# Tuning a nanobody against a blue copper domain protein

The target was a blue (type 1) copper domain-containing protein from Hyphomicrobiales, possibly just one domain of the full protein. Its binding site spanned several strands and the adjoining loops, with a mix of charged and hydrophobic side chains.

Target sequence: MALAGGAITGLALADVVQSVSQKGREFQPGEITIKRGQSIAIVNDDADLLHHAYLRTTAFSFDSGDQKPGARFEVAFTEAGTFTVRCAIHPKMKLVVTVQ

Starting nanobody (VHH): QVQLVESGGRLVQTGGSLRLSCAASGDTSSIYFMGWFRQAPGKEREFVAAIRWSDGSTYYADSVAGRFTISRDNAKNTVALQMNSLKPEDTAIYYCAADLLDDNDEGYSYWGQGTQVTVSS

Folding the sequences together gives this model.
Amino acid sequence: MALAGGAITGLALADVVQSVSQKGREFQPGEITIKRGQSIAIVNDDADLLHHAYLRTTAFSFDSGDQKPGARFEVAFTEAGTFTVRCAIHPKMKLVVTVQ
Amino acid sequence: QVQLVESGGRLVQTGGSLRLSCAASGDTSSIYFMGWFRQAPGKEREFVAAIRWSDGSTYYADSVAGRFTISRDNAKNTVALQMNSLKPEDTAIYYCAADLLDDNDEGYSYWGQGTQVTVSS
Repeated sequence: MALAGGAITGLALADVVQSVSQKGREFQPGEITIKRGQSIAIVNDDADLLHHAYLRTTAFSFDSGDQKPGARFEVAFTEAGTFTVRCAIHPKMKLVVTVQ
Repeated sequence: QVQLVESGGRLVQTGGSLRLSCAASGDTSSIYFMGWFRQAPGKEREFVAAIRWSDGSTYYADSVAGRFTISRDNAKNTVALQMNSLKPEDTAIYYCAADLLDDNDEGYSYWGQGTQVTVSS
């Protein structure tokens, strides 16, 4: 079980308003709009592909590490702006997040 | 700005090995990822391998996993690609690429001129 006690506070405390699928070497949807302080979940739905999700700016950054098939990564966006999340493995993959 | 210079591409036989090198110069303090891409005639450029500069984590395309190893030399601002068990399908121009902190969201924005690898049967 990947979720040993994973439902304790994670789901209730994770203010996840959008799930984004990594499938077919794409982020689906490829563009989202959320409000400052909200979180998204990035889920690798490609059964045979390793993916990755990262964002790097001086104001805000994250790096998921390996997104193996079935992996889920949650991240809060605390800064307003427009951000592009990328996969280091598949450089054409991008997710545009507009944070209001 | 960074400049990237690849070296080491040549003709090798199937089953052989080859090591490519990429030297980075210029404003290298902002490097986040360095990697290798390749383009065979008539095909789109495809990812081969990348290394995260801060901690050395490595990533590989499925087609090369287990055969290729990316590494870096911190003292020289270089990355290398060790290519083992080469196949004719590995024939391509190999490009070094860099992704820097605070780039304009284009991903890998800096590219070398490429080095030709040819694998004969």

Numbering runs sequentially along each chain, not by an antibody scheme. On the target, the strands supplied Tyr54, Arg56, Asp63, Thr84 and Arg86, and the loops His52, Thr58, Ala88, Ile89, Pro91 and Lys92.

All structures and effects here were computed, and none was measured by experiment. Each round changed the nanobody and compared it with the parent, meaning the best design up to then.

## Round 1: Asp105→Leu and Glu106→Tyr

The predicted call on Asp105→Leu with Glu106→Tyr was worse. In the parent's CDR3, the Asp105 backbone hydrogen-bonded to target Arg86, which Glu106 only grazed. The variant could not be placed reliably. Losing acids near an arginine may have hurt, but neither change could be blamed individually.

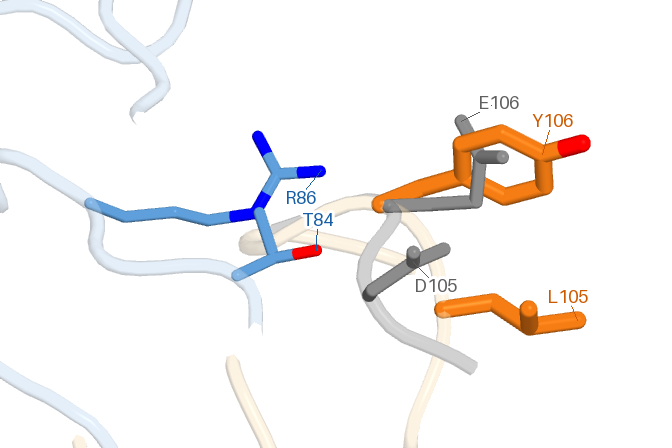
Asp105→Leu and Glu106→Tyr overlaid on the parent's pose, with old side chains gray, new ones orange, and target Thr84 and Arg86 blue. Only one of the repeated predictions is pictured each time, with dashes for its possible hydrogen bonds; the text goes by what most predictions agree on, which may be fewer bonds.

## Round 2: Asp99→Asn

The Asp99→Asn variant's predicted affinity decreased. Asp99 in CDR3 had hydrogen-bonded to target Tyr54 and formed a salt bridge with Arg56, whereas the variant had no dependable binding mode. Asparagine has nearly the same shape but is neutral, so the charge probably mattered.

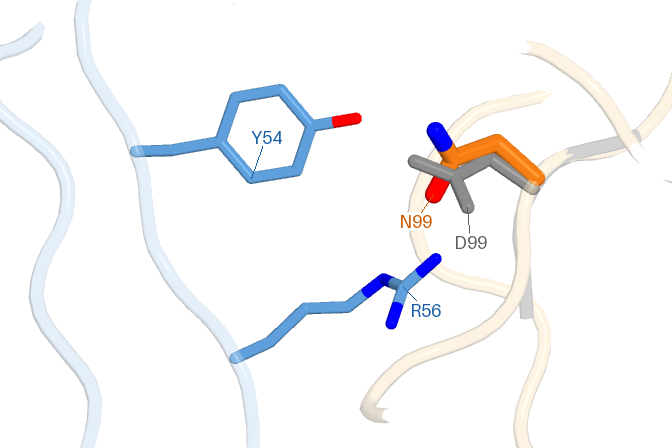
Asp99→Asn overlaid on the parent's pose, with target Tyr54 and Arg56.

## Round 3: Phe33→Asp

Modelled affinity after Phe33→Asp stood below the parent's. This CDR1 ring had rested against target His52, Tyr54 and Ala88, and the variant's placement was uncertain. A short carboxylate would cover that surface poorly and bring negative charge near target Asp63.

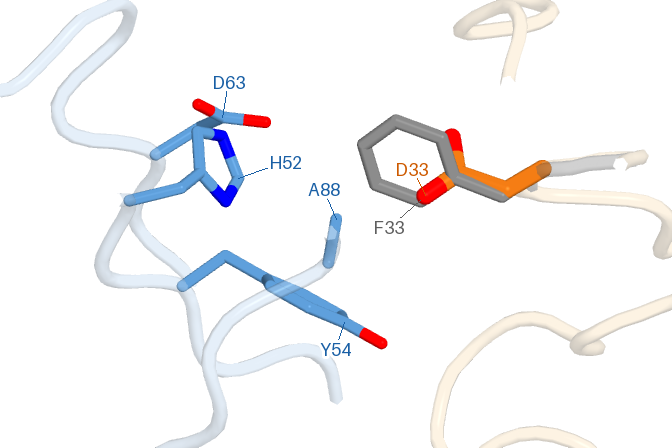
Phe33→Asp overlaid on the parent's pose, with target His52, Tyr54, Asp63 and Ala88.

## Round 4: Leu100→Asp and Asp105→Ala

The Leu100→Asp, Asp105→Ala variant came out behind in predicted affinity. Both CDR3 residues had hydrogen-bonded through their backbones, Leu100 to target Arg56 and Asp105 to Arg86. No trustworthy pose emerged. The new side chains might have altered the loop's shape, though their effects could not be separated.

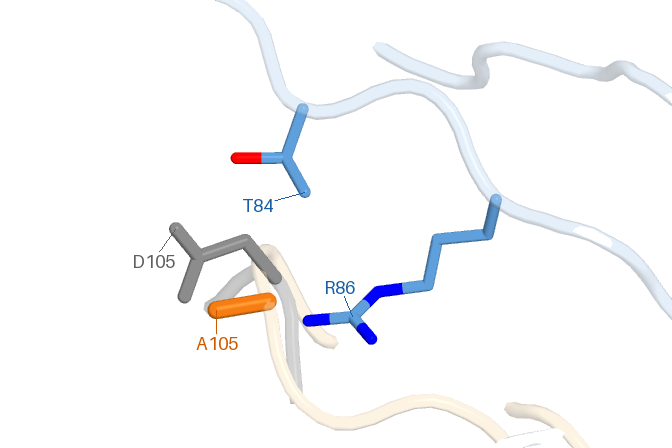
Asp105→Ala, with target Thr84 and Arg86.

## Round 5: Asp102→Ala

With Asp102→Ala, the binder was predicted to be comparable to the parent. Asp102 in CDR3 had only brushed target Arg56 and Thr57, so the acid seemed dispensable. The variant's pose was uncertain, however, and the parent stayed.

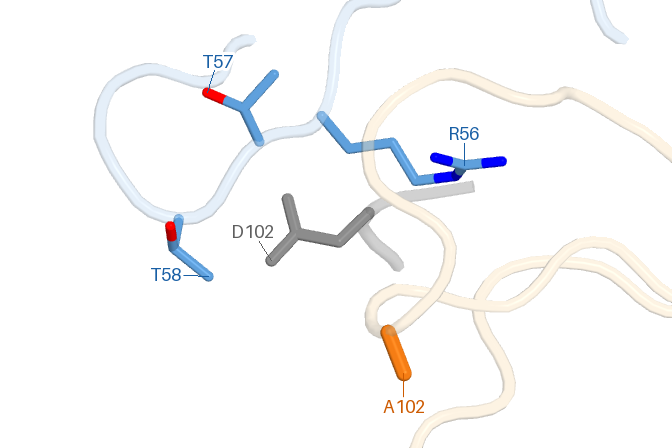
Asp102→Ala overlaid on the parent's pose, with target Arg56, Thr57 and Thr58.

## Round 6: Tyr32→Trp

Tyr32→Trp brought a loss in computed affinity. Tyr32 in CDR1 had lain against target Tyr54 and Arg56 and hydrogen-bonded to Asp63. The tryptophan variant found no convincing pose, perhaps because its larger ring did not fit that space.

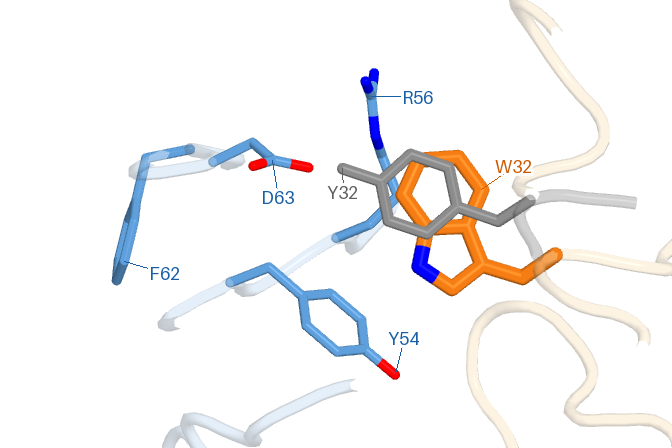
Tyr32→Trp, with target Tyr54, Arg56, Phe62 and Asp63.

## Round 7: Tyr32→Val

For Tyr32→Val, the prediction was worse than the parent. Again the binding mode was unresolved. Valine is hydrophobic but short, and probably could not replace a flat ring against target Tyr54 and Arg56.

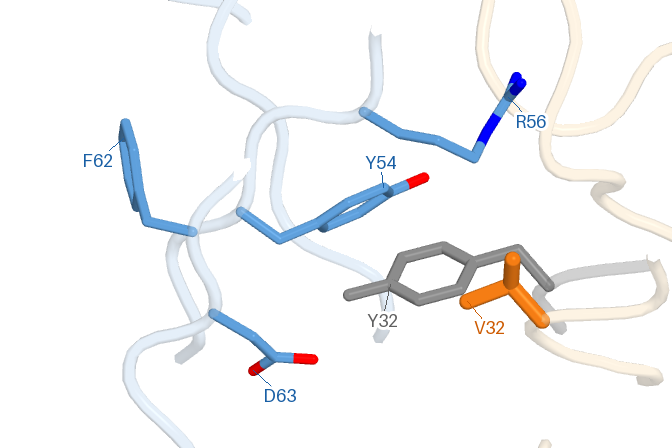
Tyr32→Val, with target Tyr54, Arg56, Phe62 and Asp63.

## Round 8: Asp105→Val

Predicted affinity fell with Asp105→Val, and no reliable complex was obtained. The parent's bond to target Arg86 used the backbone, so contacts alone did not explain this. Aspartate may have helped through its charge or the loop shape it allowed.

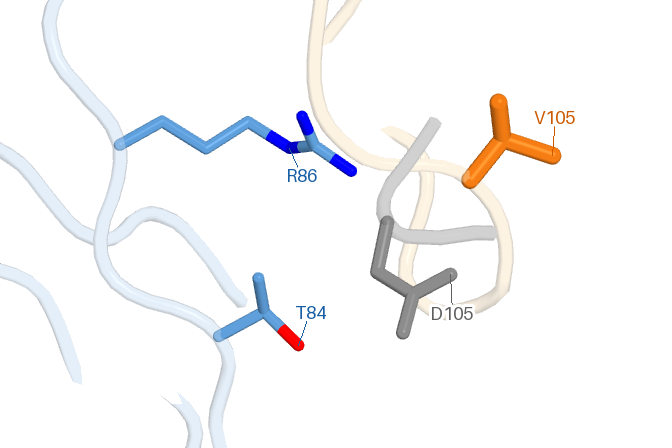
Asp105→Val overlaid on the parent's pose, with target Thr84 and Arg86.

## Round 9: Leu101→Lys

After Leu101→Lys, expected affinity stood below the parent's. Leu101 in CDR3 had leaned on target Arg56, while the lysine variant could not be positioned with confidence. Replacing a hydrophobic contact with a positive charge beside arginine was the likely problem.

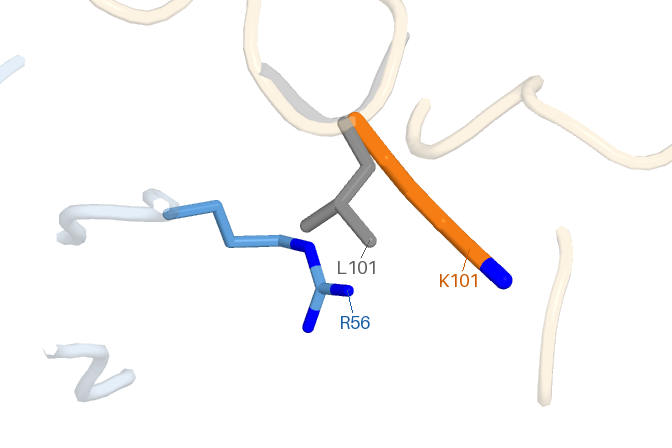
Leu101→Lys, with target Arg56.

## Round 10: Tyr32→Phe and Asp102→Ser

Tyr32→Phe with Asp102→Ser came out ahead in modelled affinity and became the parent. Phe32 kept the ring contacts with target Tyr54 and Arg56 but gave up the hydrogen bond to Asp63. Ser102 only skimmed target Arg56, Thr57 and Thr58.

Elsewhere in CDR3, Asp99 settled against target Arg56, Leu101 reached Thr57, and the Asn104 backbone bonded to Arg56, while Tyr108 lost its bond to the target's Ala88 backbone. The loop appeared to have reseated, but this round could not credit either change alone.

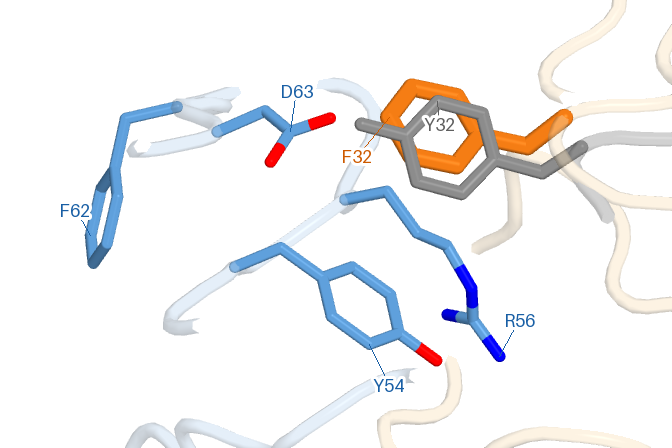
Tyr32→Phe, with target Tyr54, Arg56, Phe62 and Asp63.

## Round 11: Phe33→His

The Phe33→His binder was a predicted match for the parent, which was retained. Histidine kept the contact with target Tyr54, lost Ala88 and added a hydrogen bond to Asp63, apparently an even trade. Together with the aspartate result, this suggested that a ring mattered here and could be somewhat polar.

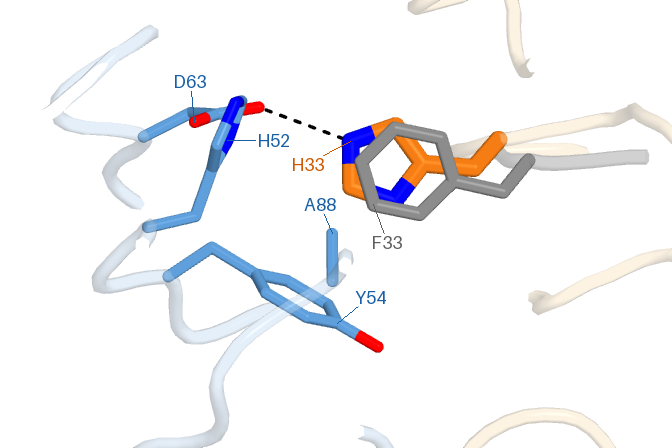
Phe33→His, with target His52, Tyr54, Asp63 and Ala88.

## Round 12: Leu101→Ile

Leu101→Ile gave a large gain in predicted affinity and was carried forward. Leucine had touched target Arg56, Thr57 and Thr58, and isoleucine kept only Arg56 and Thr58. Meanwhile, binder Asp103 came against target Thr58, and binder Tyr59 against Asp66.

The contacts at position 101 did not account for so large an effect. Isoleucine branches next to the backbone and may have steadied CDR3 in a better-fitting shape, while staying hydrophobic as lysine had not.

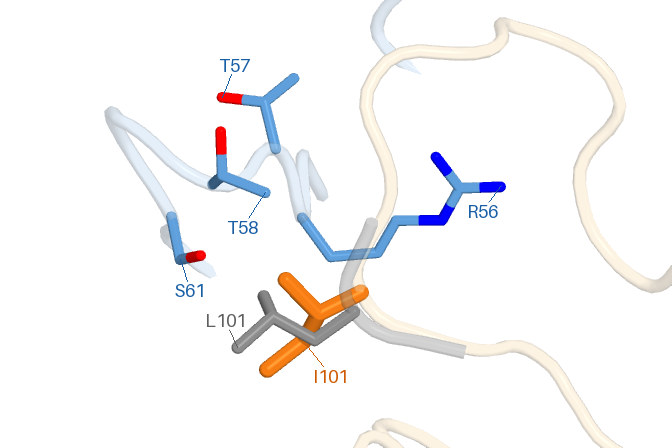
Leu101→Ile, with target Arg56, Thr57, Thr58 and Ser61.

## Round 13: Ser102→Asp

The computed verdict on Ser102→Asp was worse. By now, Ser102 was hydrogen-bonding to target Arg56 through both backbone and side chain. Aspartate kept the backbone bonds and made a salt bridge instead, but binder Asp99 no longer nestled against target Tyr54.

An extra acid may have disturbed the one already serving Arg56. That would fit alanine's earlier tolerance here, and this reversal showed that serine was preferred in the current design.

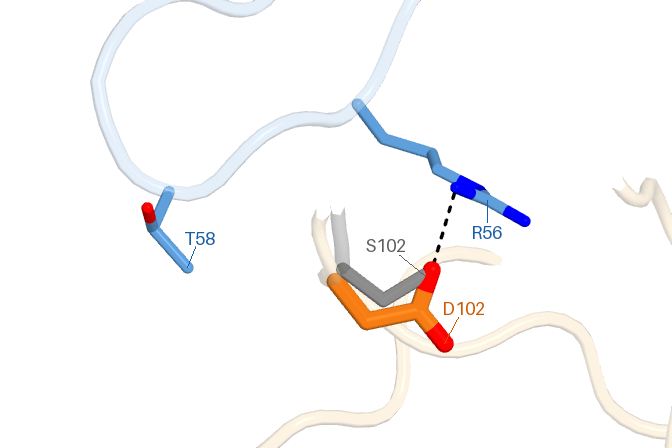
Ser102→Asp, with target Arg56 and Thr58.

## Round 14: Tyr59→Phe

The Tyr59→Phe variant's predicted affinity increased, making it the new parent. In CDR2, Tyr59 had contacted target His52, Gly65 and Asp66. Phenylalanine kept His52 but met Ala88 and Ile89 instead. Binder Phe33 also reached target Asp63, and Tyr108 lay against target Ala88 and regained the bond to its backbone. Dropping the hydroxyl seemingly let the ring settle on a more hydrophobic patch.

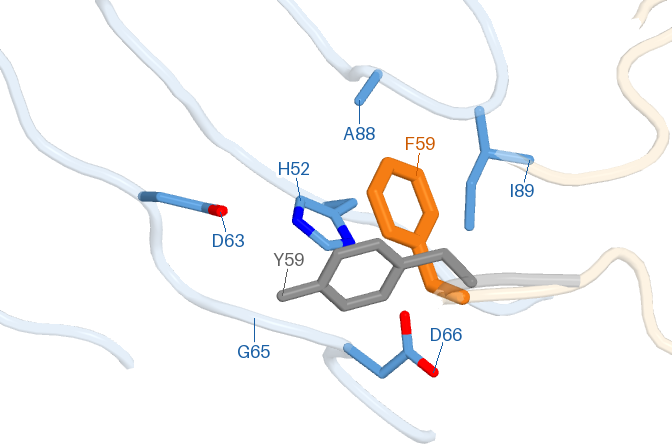
Tyr59→Phe, with target His52, Asp63, Gly65, Asp66, Ala88 and Ile89.

## Round 15: Phe59→Arg

Expected affinity after Phe59→Arg stood far below the parent's. Arginine kept target His52 and formed a salt bridge with Asp63, but left Ala88 and Ile89. Binder Phe33 lost target Asp63, and hydrogen bonds from Asn104 to target Arg56 and from Tyr108 to Ala88 disappeared. Binder Arg52 already paired with Asp63, so another cation probably offered little in return for the hydrophobic contact.

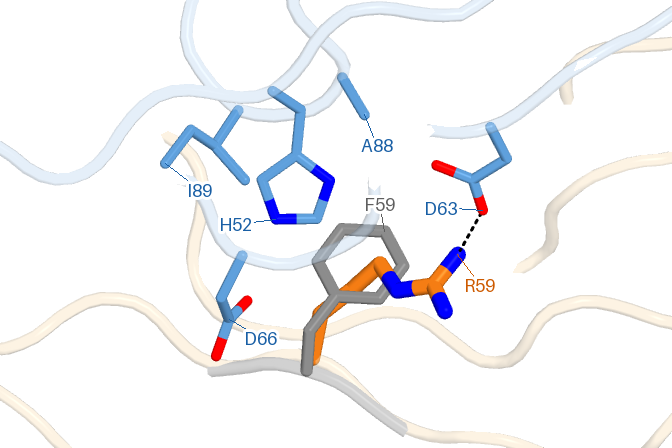
Phe59→Arg, with target His52, Asp63, Asp66, Ala88 and Ile89.

## Round 16: Asn104→Ile

Asn104→Ile came out far behind in computed affinity. Asn104 had hydrogen-bonded to target Arg56 through backbone and side chain, whereas isoleucine made no lasting contact. Binder Ser102 also lost its backbone bonds to Arg56, and Phe33 lost target Asp63. A new salt bridge from binder Asp105 to target Arg86 did not compensate. Asparagine likely helped organize the loop around Arg56.

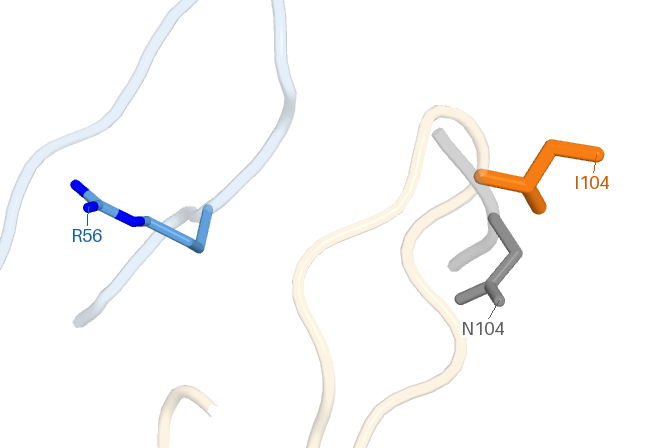
Asn104→Ile, with target Arg56.

## Round 17: Asp99→Gln and Asn104→Asp

With Asp99→Gln and Asn104→Asp, the binder was predicted to be much weaker, and its pose was unresolved. In the parent, both residues engaged target Arg56, and Asp99 also held Tyr54. Moving the acid to position 104 evidently did not substitute for it at 99. This agreed with round 2, although either change could have contributed.

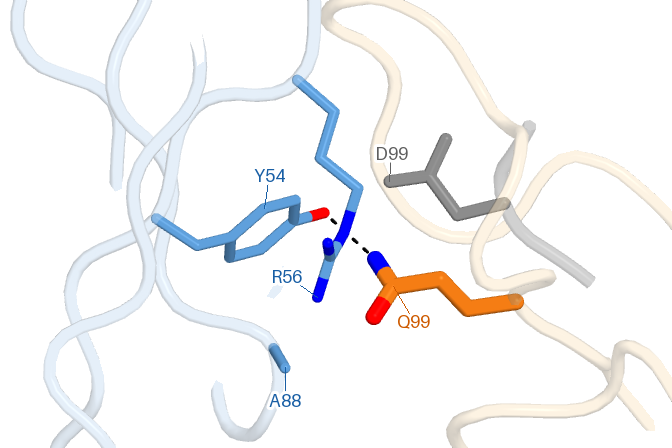
Asp99→Gln, with target Tyr54, Arg56 and Ala88.

## Round 18: Asp105→Tyr

Asp105→Tyr produced a loss in modelled affinity. Tyrosine preserved aspartate's contact with target Thr84 and its backbone bond to Arg86, while adding contact with Phe83 and a hydrogen bond to the Thr82 backbone. These contacts did not explain the drop. As with valine, the missing negative charge near Arg86 was a possible cause.

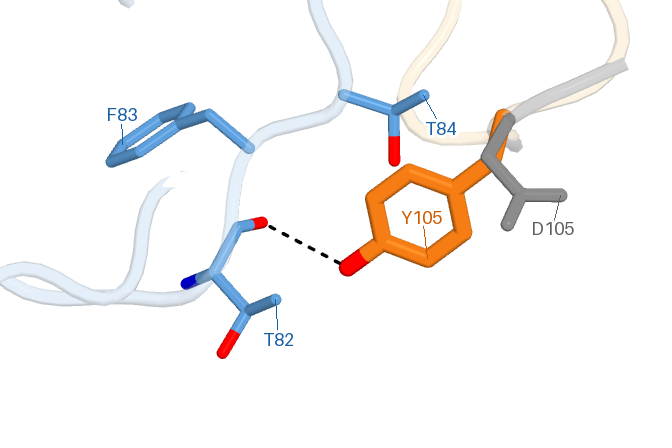
Asp105→Tyr, with target Thr82, Phe83 and Thr84.

## Round 19: Phe32→Ala and Asp105→Asn

The predicted call on Phe32→Ala with Asp105→Asn was far worse, with no credible pose. The changes removed the ring against target Tyr54 and Arg56 and neutralized the acid near Thr84 and Arg86. Earlier rounds made both plausible causes, but their shares were unknown.

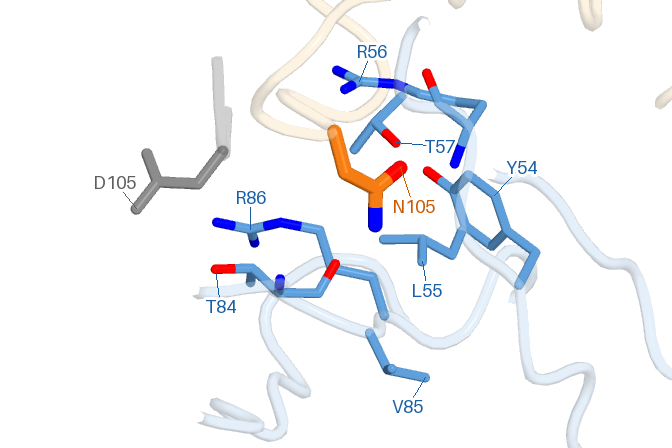
Asp105→Asn overlaid on the parent's pose, with the target's Tyr54–Thr57 and Thr84–Arg86 stretches.

## The best design and what the target wants

The best design came from round 14 and carried Tyr32→Phe, Tyr59→Phe, Leu101→Ile and Asp102→Ser. It was predicted to bind far better than the start, with a confidently modelled interface.

Final sequence: QVQLVESGGRLVQTGGSLRLSCAASGDTSSIFFMGWFRQAPGKEREFVAAIRWSDGSTFYADSVAGRFTISRDNAKNTVALQMNSLKPEDTAIYYCAADLISDNDEGYSYWGQGTQVTVSS

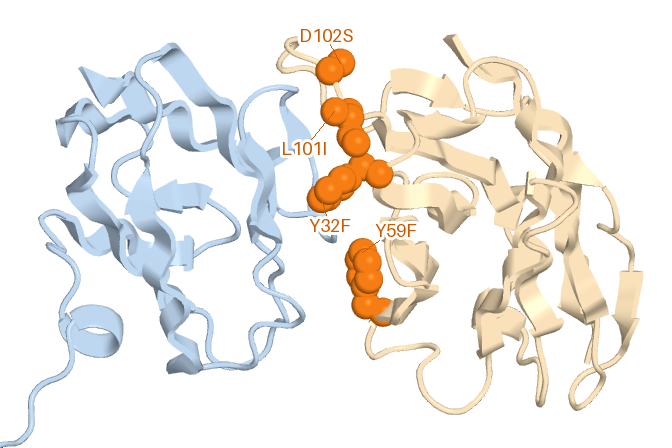
The whole final complex, with the target pale blue, the binder pale orange and the side chains that differ from the start as orange spheres.

The predictions favored a CDR3 built around target Arg56: an acid at binder position 99, hydrophobic, branched Ile101, small neutral Ser102 and hydrogen-bonding Asn104. The backbones of binder Leu100 and Gly107 also engaged that arginine, while Asp103 held target Thr58. Aspartate remained the choice at binder position 105, near target Arg86.

Around that loop, they favored rings: a phenyl-sized one at binder position 32 against target Tyr54 and Arg56, phenylalanine or histidine at 33, and phenylalanine at 59 against target His52, Ala88 and Ile89. The final model also paired binder Arg52 with target Asp63, Glu44 with Lys92, Phe47 with Ile89, and Phe37 and Tyr108 with Pro91, though none of these was varied.

The predictions argued against neutralizing binder positions 99 or 105, enlarging or removing the ring at 32, placing acids at 33 or 102, placing cations at 59 or 101, and making 104 hydrophobic. They did not favor a new salt bridge that came at the expense of the existing fit around target Tyr54, Arg56 and Ala88.